# Reshaping a nanobody against a bacterial Roadblock/LAMTOR2 domain-containing protein

The nanobody covers a patch where the two ends of this Roadblock/LAMTOR2 domain-containing protein meet. A hydrophobic N-terminal stretch leads into a helix, with acidic residues and the C-terminal tail nearby. All structures and binding outcomes here are computed, not measured.

Target: MLLGPFRQARIEEILKSLIDHGSFTSAVVASKEGLPIAMIGQTDTTMIAAVAASMKDLAERAHQGLTEITTRDDQGHKIVSRYFLVDEDLLLLAVQLPANRPYRRLTSWAINQIKKVWSDSN

Starting nanobody: QVQLQESGGGLVEAGGSLRLSCLGSGLISSFYPIGWFRQAPGKEREFVASIRVSDGSLNYADSVKGRFTISRDNAKNTVYLQMSSLKPEDTAVYYCAGELSKFLGVWGQGTQVTVSS

Numbering is sequential along each chain, not by an antibody scheme. Initially, the binder's Pro33, Phe37, Phe47, Ser50, Ala97 and Glu99 surround target Phe6, while its Lys102 reaches target Asp87 and Asp89. Every swap is made in the binder, and each mutant is compared with the template, the best design so far.

## Serine in place of Tyr32, arginine in place of Pro33, valine in place of Ile34, arginine in place of Lys102

Predicted binding is improved, and this mutant becomes the template. In CDR1, Arg33 keeps proline's contact with target Phe6 and adds a salt bridge to target Asp120, despite lying near target Arg10. Ser32 touches target Asn122 instead of Ser121, and Val34 remains marginal. In CDR3, Arg102 retains both salt bridges and adds contact with target Leu3 and hydrogen bonds to the target backbone at Gly4 and Trp118. Binder Gly105 loses its hydrogen bond to target Leu2. The added polar contacts plausibly help, but no swap is isolated.

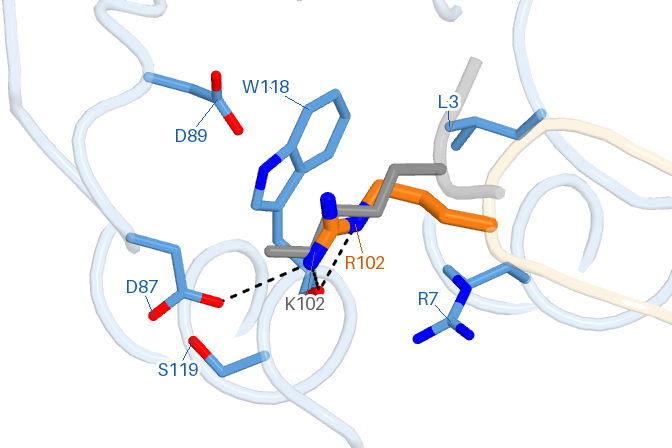
Arginine (orange) in place of Lys102 (gray), with target Leu3, Asp87, Asp89 and Trp118 (blue). Here and below, any dashes link polar atoms that lie close in one sampled model; the text follows the consensus of the predictions, so the two can differ.

## Valine in place of Gly35, aspartate in place of Glu99, leucine in place of Arg102, methionine in place of Phe103

This mutant greatly underperforms in silico, with no reliable pose. In the template, CDR3's Glu99 pairs with target Arg7 and hydrogen-bonds to the backbone of target Phe6 and Arg7. A carboxylate suits the exposed amides at a helix's start, but aspartate may fall short. Leucine also cannot form Arg102's salt bridges.

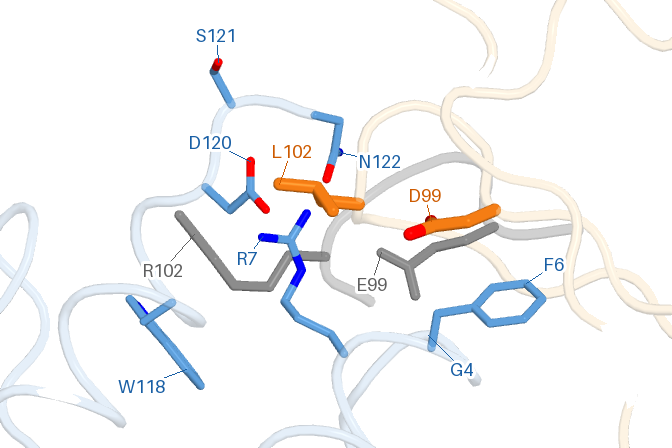
Leucine in place of Arg102 and aspartate in place of Glu99, overlaid on the template's pose near target Arg7 and Trp118.

## Glutamine in place of Arg52, threonine in place of Gly98, phenylalanine in place of Ser101, leucine in place of Phe103

Predicted binding is weaker. Target Asp120 loses its salt bridges to both CDR2's Arg52 and CDR1's Arg33, and binder Leu103 meets target Met1 instead of Leu3 and Trp118. New contacts from Phe101 to target Arg7 and Ser121 apparently fail to compensate.

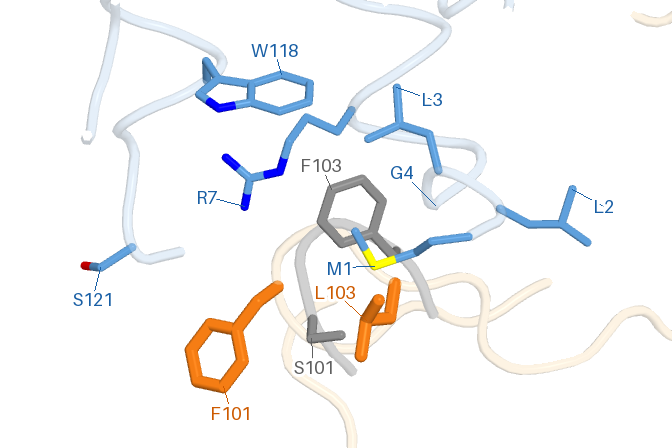
Leucine in place of Phe103 and phenylalanine in place of Ser101, with target Met1, Arg7 and Ser121.

## Aspartate in place of Ser50, tyrosine in place of Ser54, leucine in place of Ala97, valine in place of Leu104

Predicted binding is sharply reduced, and the mutant cannot be placed with confidence. The template's small Ser50 and Ala97 both touch target Phe6, so added charge or bulk beside that ring may be responsible.

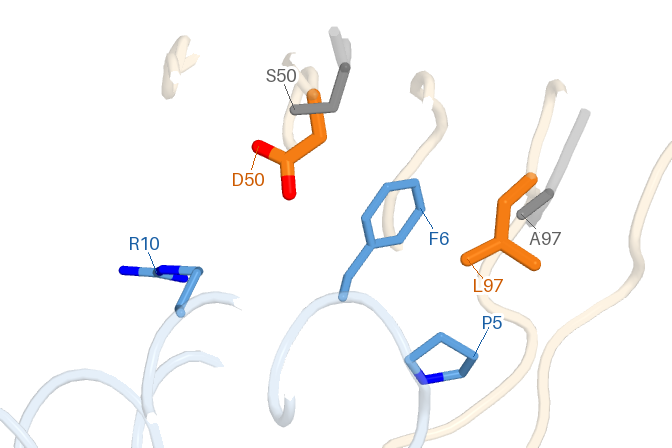
Leucine in place of Ala97 and aspartate in place of Ser50, with target Pro5 and Phe6.

## Threonine in place of Arg52, leucine in place of Arg102, valine in place of Phe103

The result is much weaker predicted binding. Leu102 preserves the packing against target Leu3, Arg7 and Trp118, but not the salt bridges to target Asp87 and Asp89. Thr52 only grazes target Asp120, and Val103 moves to target Leu2. Packing alone seems a poor substitute for charge pairing.

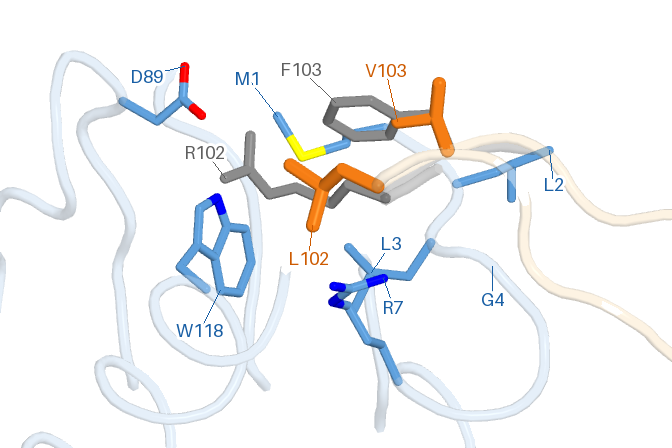
Leucine in place of Arg102 and valine in place of Phe103, with target Leu2, Asp89 and Trp118.

## Glycine in place of Ser50, isoleucine in place of Gly98, valine in place of Leu104

In silico, this combination underperforms badly. Gly50 largely gives up serine's contact with target Phe6, and binder Phe103 loses target Leu3. Ile98 and Val104 hardly reach the target, so contacts only partly explain the drop.

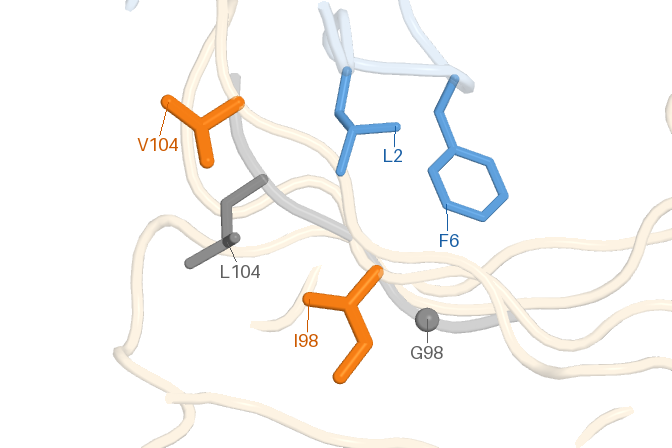
Isoleucine in place of Gly98 and valine in place of Leu104, with target Leu2 and Phe6.

## Leucine in place of Ser50, aspartate in place of Ser54, tyrosine in place of Ser101, serine in place of Gly105

Predicted binding is far weaker, and the nanobody shifts. Ser105 gains a backbone hydrogen bond to target Gln8, but position 54 loses its bond to target Asn122 and binder Arg33 its bridge to target Asp120. Leucine's bulk against target Phe6 might drive the movement.

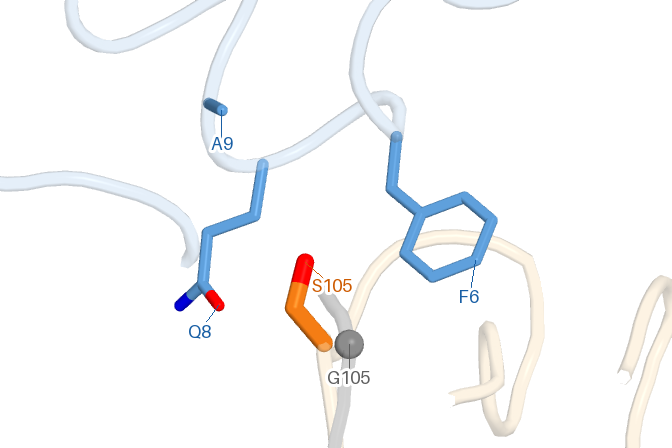
Serine in place of Gly105 near target Gln8, with the template overlaid on the new pose.

## Isoleucine in place of Arg33, alanine in place of Gly98, phenylalanine in place of Glu99

These swaps greatly reduce predicted binding and leave no dependable pose. Hydrophobic side chains cannot reproduce the template's salt bridges from Arg33 to target Asp120 and from Glu99 to target Arg7, a likely cost.

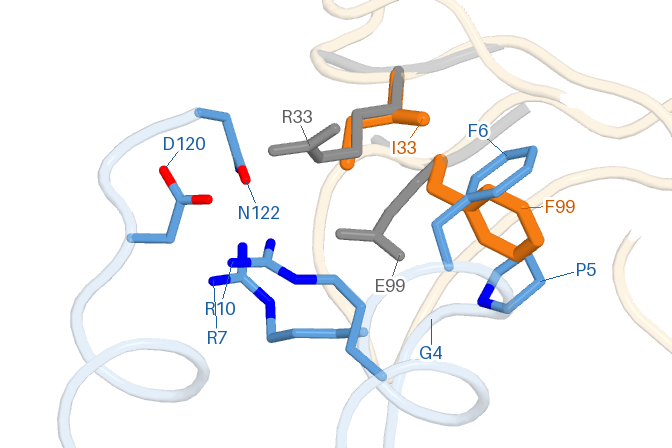
Phenylalanine in place of Glu99 and isoleucine in place of Arg33, overlaid on the template's pose near target Arg7 and Asp120.

## Glutamate in place of Ser32, proline in place of Gly98, glutamine in place of Glu99

The mutant underperforms by a wide margin in silico, and its placement is uncertain. Glutamine has glutamate's reach but lacks the charge that complements target Arg7. Proline could also distort CDR3.

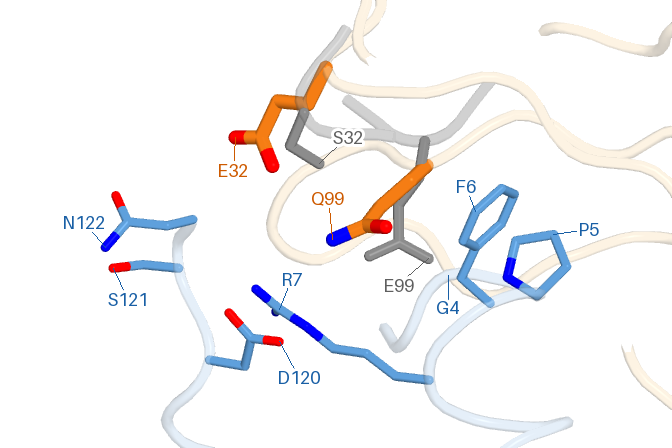
Glutamine in place of Glu99 and glutamate in place of Ser32, with target Arg7 and Asn122.

## Tryptophan in place of Ala97, leucine in place of Glu99, isoleucine in place of Phe103

Predicted binding falls steeply, with no convincing complex. Tryptophan probably overfills the space beside target Pro5 and Phe6, while leucine cannot supply glutamate's hydrogen bonds to the helix.

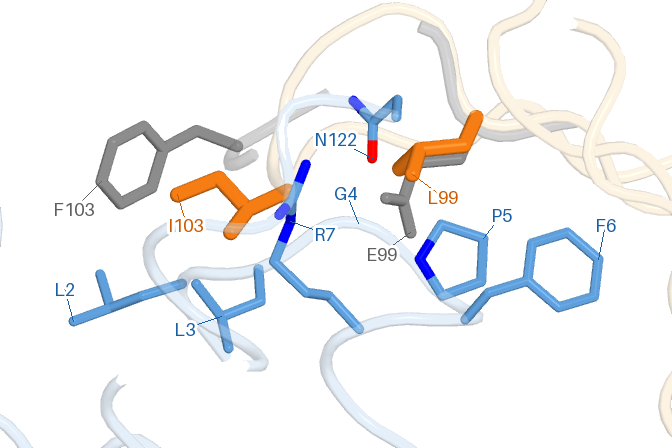
Isoleucine in place of Phe103 and leucine in place of Glu99, overlaid on the template's pose near target Leu3 and Arg7.

## Tryptophan in place of both Arg33 and Glu99, leucine in place of Gly35, valine in place of Ala97

Predicted binding is much reduced, and no trustworthy pose emerges. All four positions border target Phe6 and all four grow, suggesting crowding on top of the removal of two charged partners.

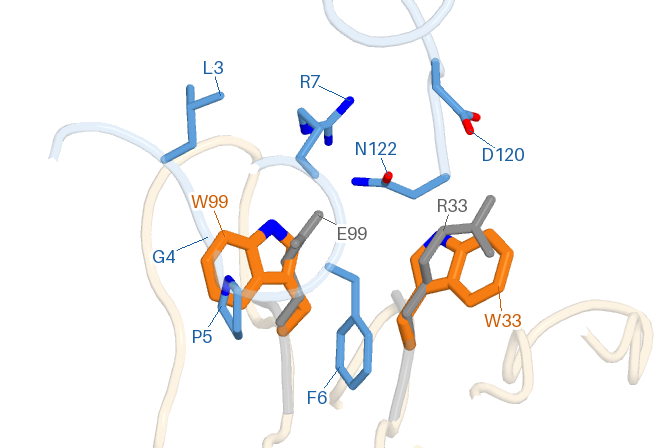
Tryptophan in place of Glu99 and Arg33, overlaid on the template's pose near target Phe6, Arg7 and Asp120.

## Proline in place of Ser32, leucine in place of Gly35, lysine in place of Ser101

This mutant heavily underperforms in silico and lacks a reliable pose, although the salt-bridging residues are retained. Leucine may crowd target Phe6, lysine may repel target Arg7, or proline may bend CDR1.

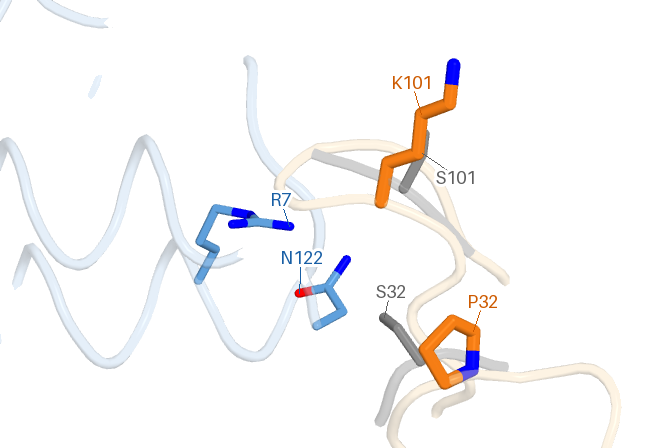
Lysine in place of Ser101 and proline in place of Ser32, overlaid on the template's pose near target Arg7 and Asn122.

## Asparagine in place of Asp55, lysine in place of Arg102, threonine in place of Gly105

Predicted binding is stronger, and all three swaps enter the template. In CDR3, Thr105 rests against target Pro5, which glycine only brushes. The restored Lys102 keeps most of arginine's contacts, including the bridge to target Asp87 but not Asp89. Position 55 makes no lasting contact either way, and binder Ser32, Ala97 and Glu99 lose some packing. Covering target Pro5 is a plausible benefit, though the swaps are not tested separately.

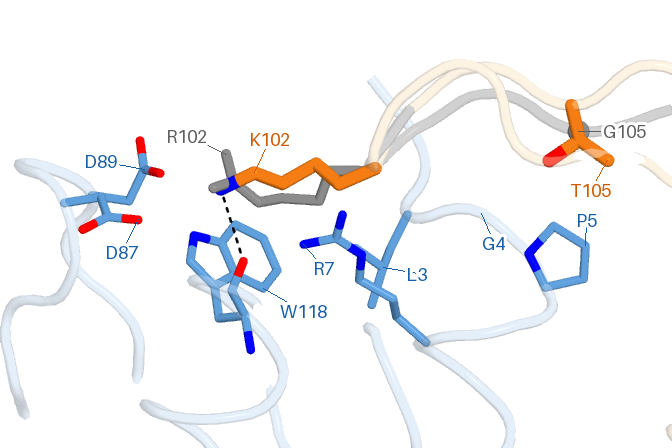
Lysine in place of Arg102 and threonine in place of Gly105, with target Pro5, Asp87 and Trp118.

## Proline in place of both Arg52 and Ala97, tryptophan in place of Glu99

Against the new template, predicted binding is far weaker, with the pose unresolved. The swaps remove charged partners of target Asp120 and Arg7, and the prolines may strain the nanobody's backbone.

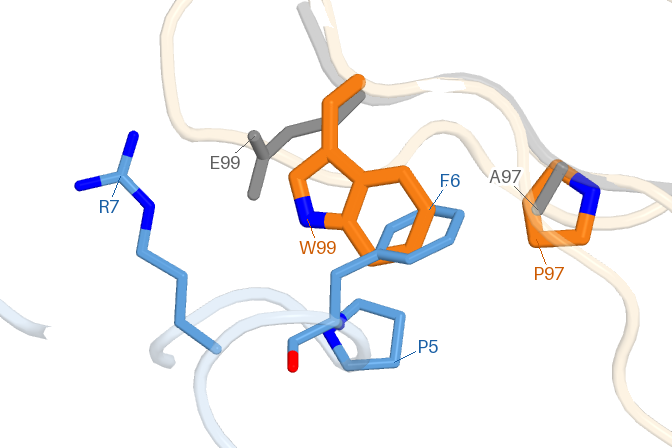
Tryptophan in place of Glu99 and proline in place of Ala97, overlaid on the template's pose near target Phe6 and Arg7.

## Alanine in place of Val34, asparagine in place of Ser50, leucine in place of Arg52

A large reduction in predicted binding follows. Asn50 adds contact with target Pro5 and Ala34 stays peripheral, but Leu52 forfeits arginine's salt bridge and hydrogen bond to target Asp120, the likeliest visible cause.

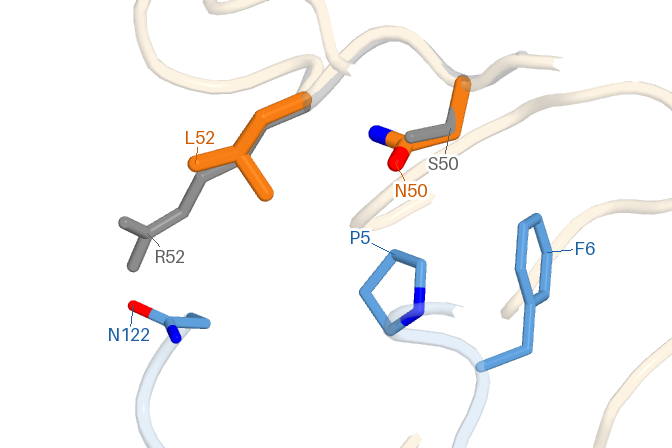
Leucine in place of Arg52 and asparagine in place of Ser50 near target Phe6 and Asn122, with the template overlaid on the new pose.

## Lysine in place of Arg33, leucine in place of Gly35, isoleucine in place of Thr105

The mutant severely underperforms in silico and cannot be positioned reliably. Lysine keeps the charge and isoleucine the branching, so suspicion falls on Leu35, which may take room needed by target Phe6.

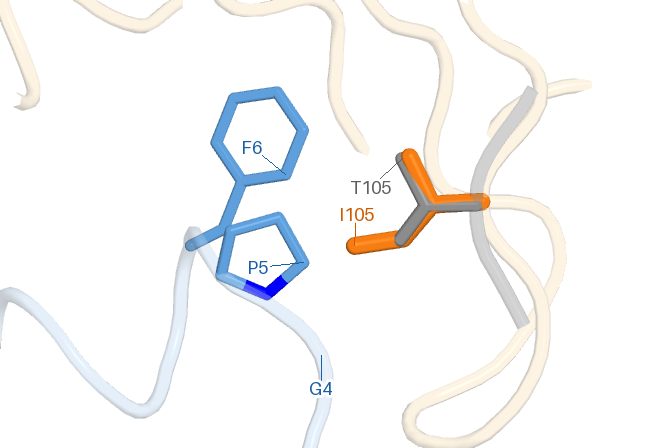
Isoleucine in place of Thr105, overlaid on the template's pose near target Pro5.

## Proline in place of Gly35, glutamine in place of Ser50, leucine in place of Arg52, histidine in place of Phe103

Predicted binding is greatly weakened, without a credible pose. The template's Phe103 lies against target Met1, Leu2, Leu3 and Trp118, a greasy patch that probably suits histidine less. The other swaps alter the pocket for target Phe6 and remove a partner of target Asp120.

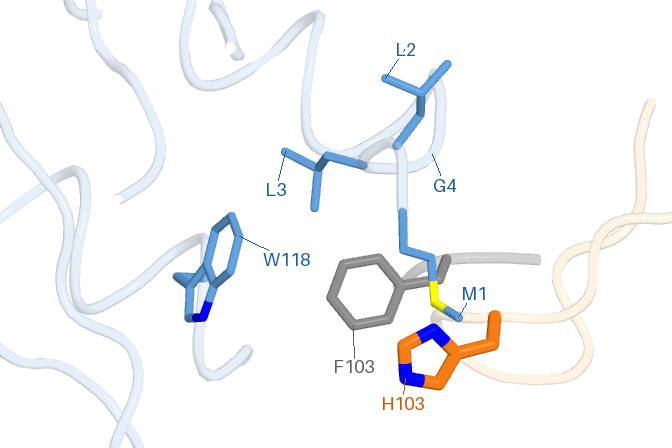
Histidine in place of Phe103, overlaid on the template's pose near target Met1, Leu2, Leu3 and Trp118.

## Isoleucine in place of Ala97, valine in place of Lys102, tyrosine in place of Phe103

Here predicted binding is much weaker. Val102 keeps the backbone hydrogen bond to target Gly4 but cannot pair with target Asp87. Both it and Tyr103 lose target Leu3 and Trp118, while Ile97 still touches target Phe6. CDR3's diminished contact probably explains the decline.

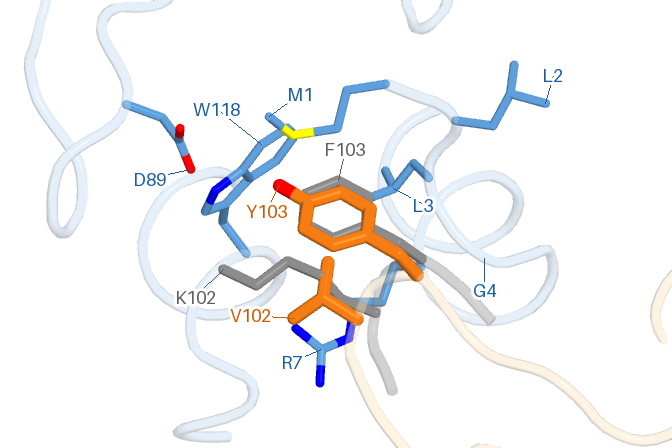
Valine in place of Lys102 and tyrosine in place of Phe103, with target Leu3 and Trp118.

## The resulting design

The best design carries serine in place of Tyr32, arginine in place of Pro33, valine in place of Ile34, asparagine in place of Asp55 and threonine in place of Gly105. It far outperforms the starting nanobody in silico, with a moderately confident predicted interface.

Final nanobody: QVQLQESGGGLVEAGGSLRLSCLGSGLISSFSRVGWFRQAPGKEREFVASIRVSNGSLNYADSVKGRFTISRDNAKNTVYLQMSSLKPEDTAVYYCAGELSKFLTVWGQGTQVTVSS

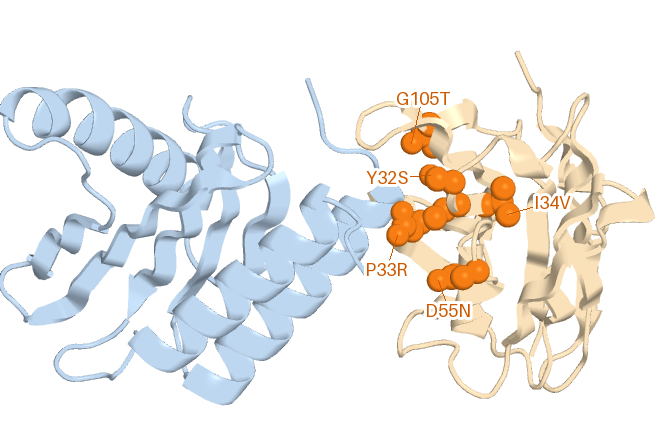
The final complex, with the target pale blue, the binder pale orange and side chains that differ from the start as orange spheres.

## What this target wants from a binder

The predictions favor a pocket around target Pro5 and Phe6, built from the binder's aromatic Phe37, Phe47 and Trp107, small Gly35, Ser50 and Ala97, and Thr105. Around it they favor complementary charges: Glu99 for target Arg7, Arg33 and Arg52 for target Asp120, and lysine or arginine at 102 for target Asp87. Binder Phe103 suits the target's hydrophobic N-terminus and Trp118.

Because the swaps come in groups, individual preferences remain inferences. Still, the predictions argue against crowding target Phe6, replacing the binder's Glu99 or Phe103 even with similar residues, and removing its positive charges at 33, 52 or 102.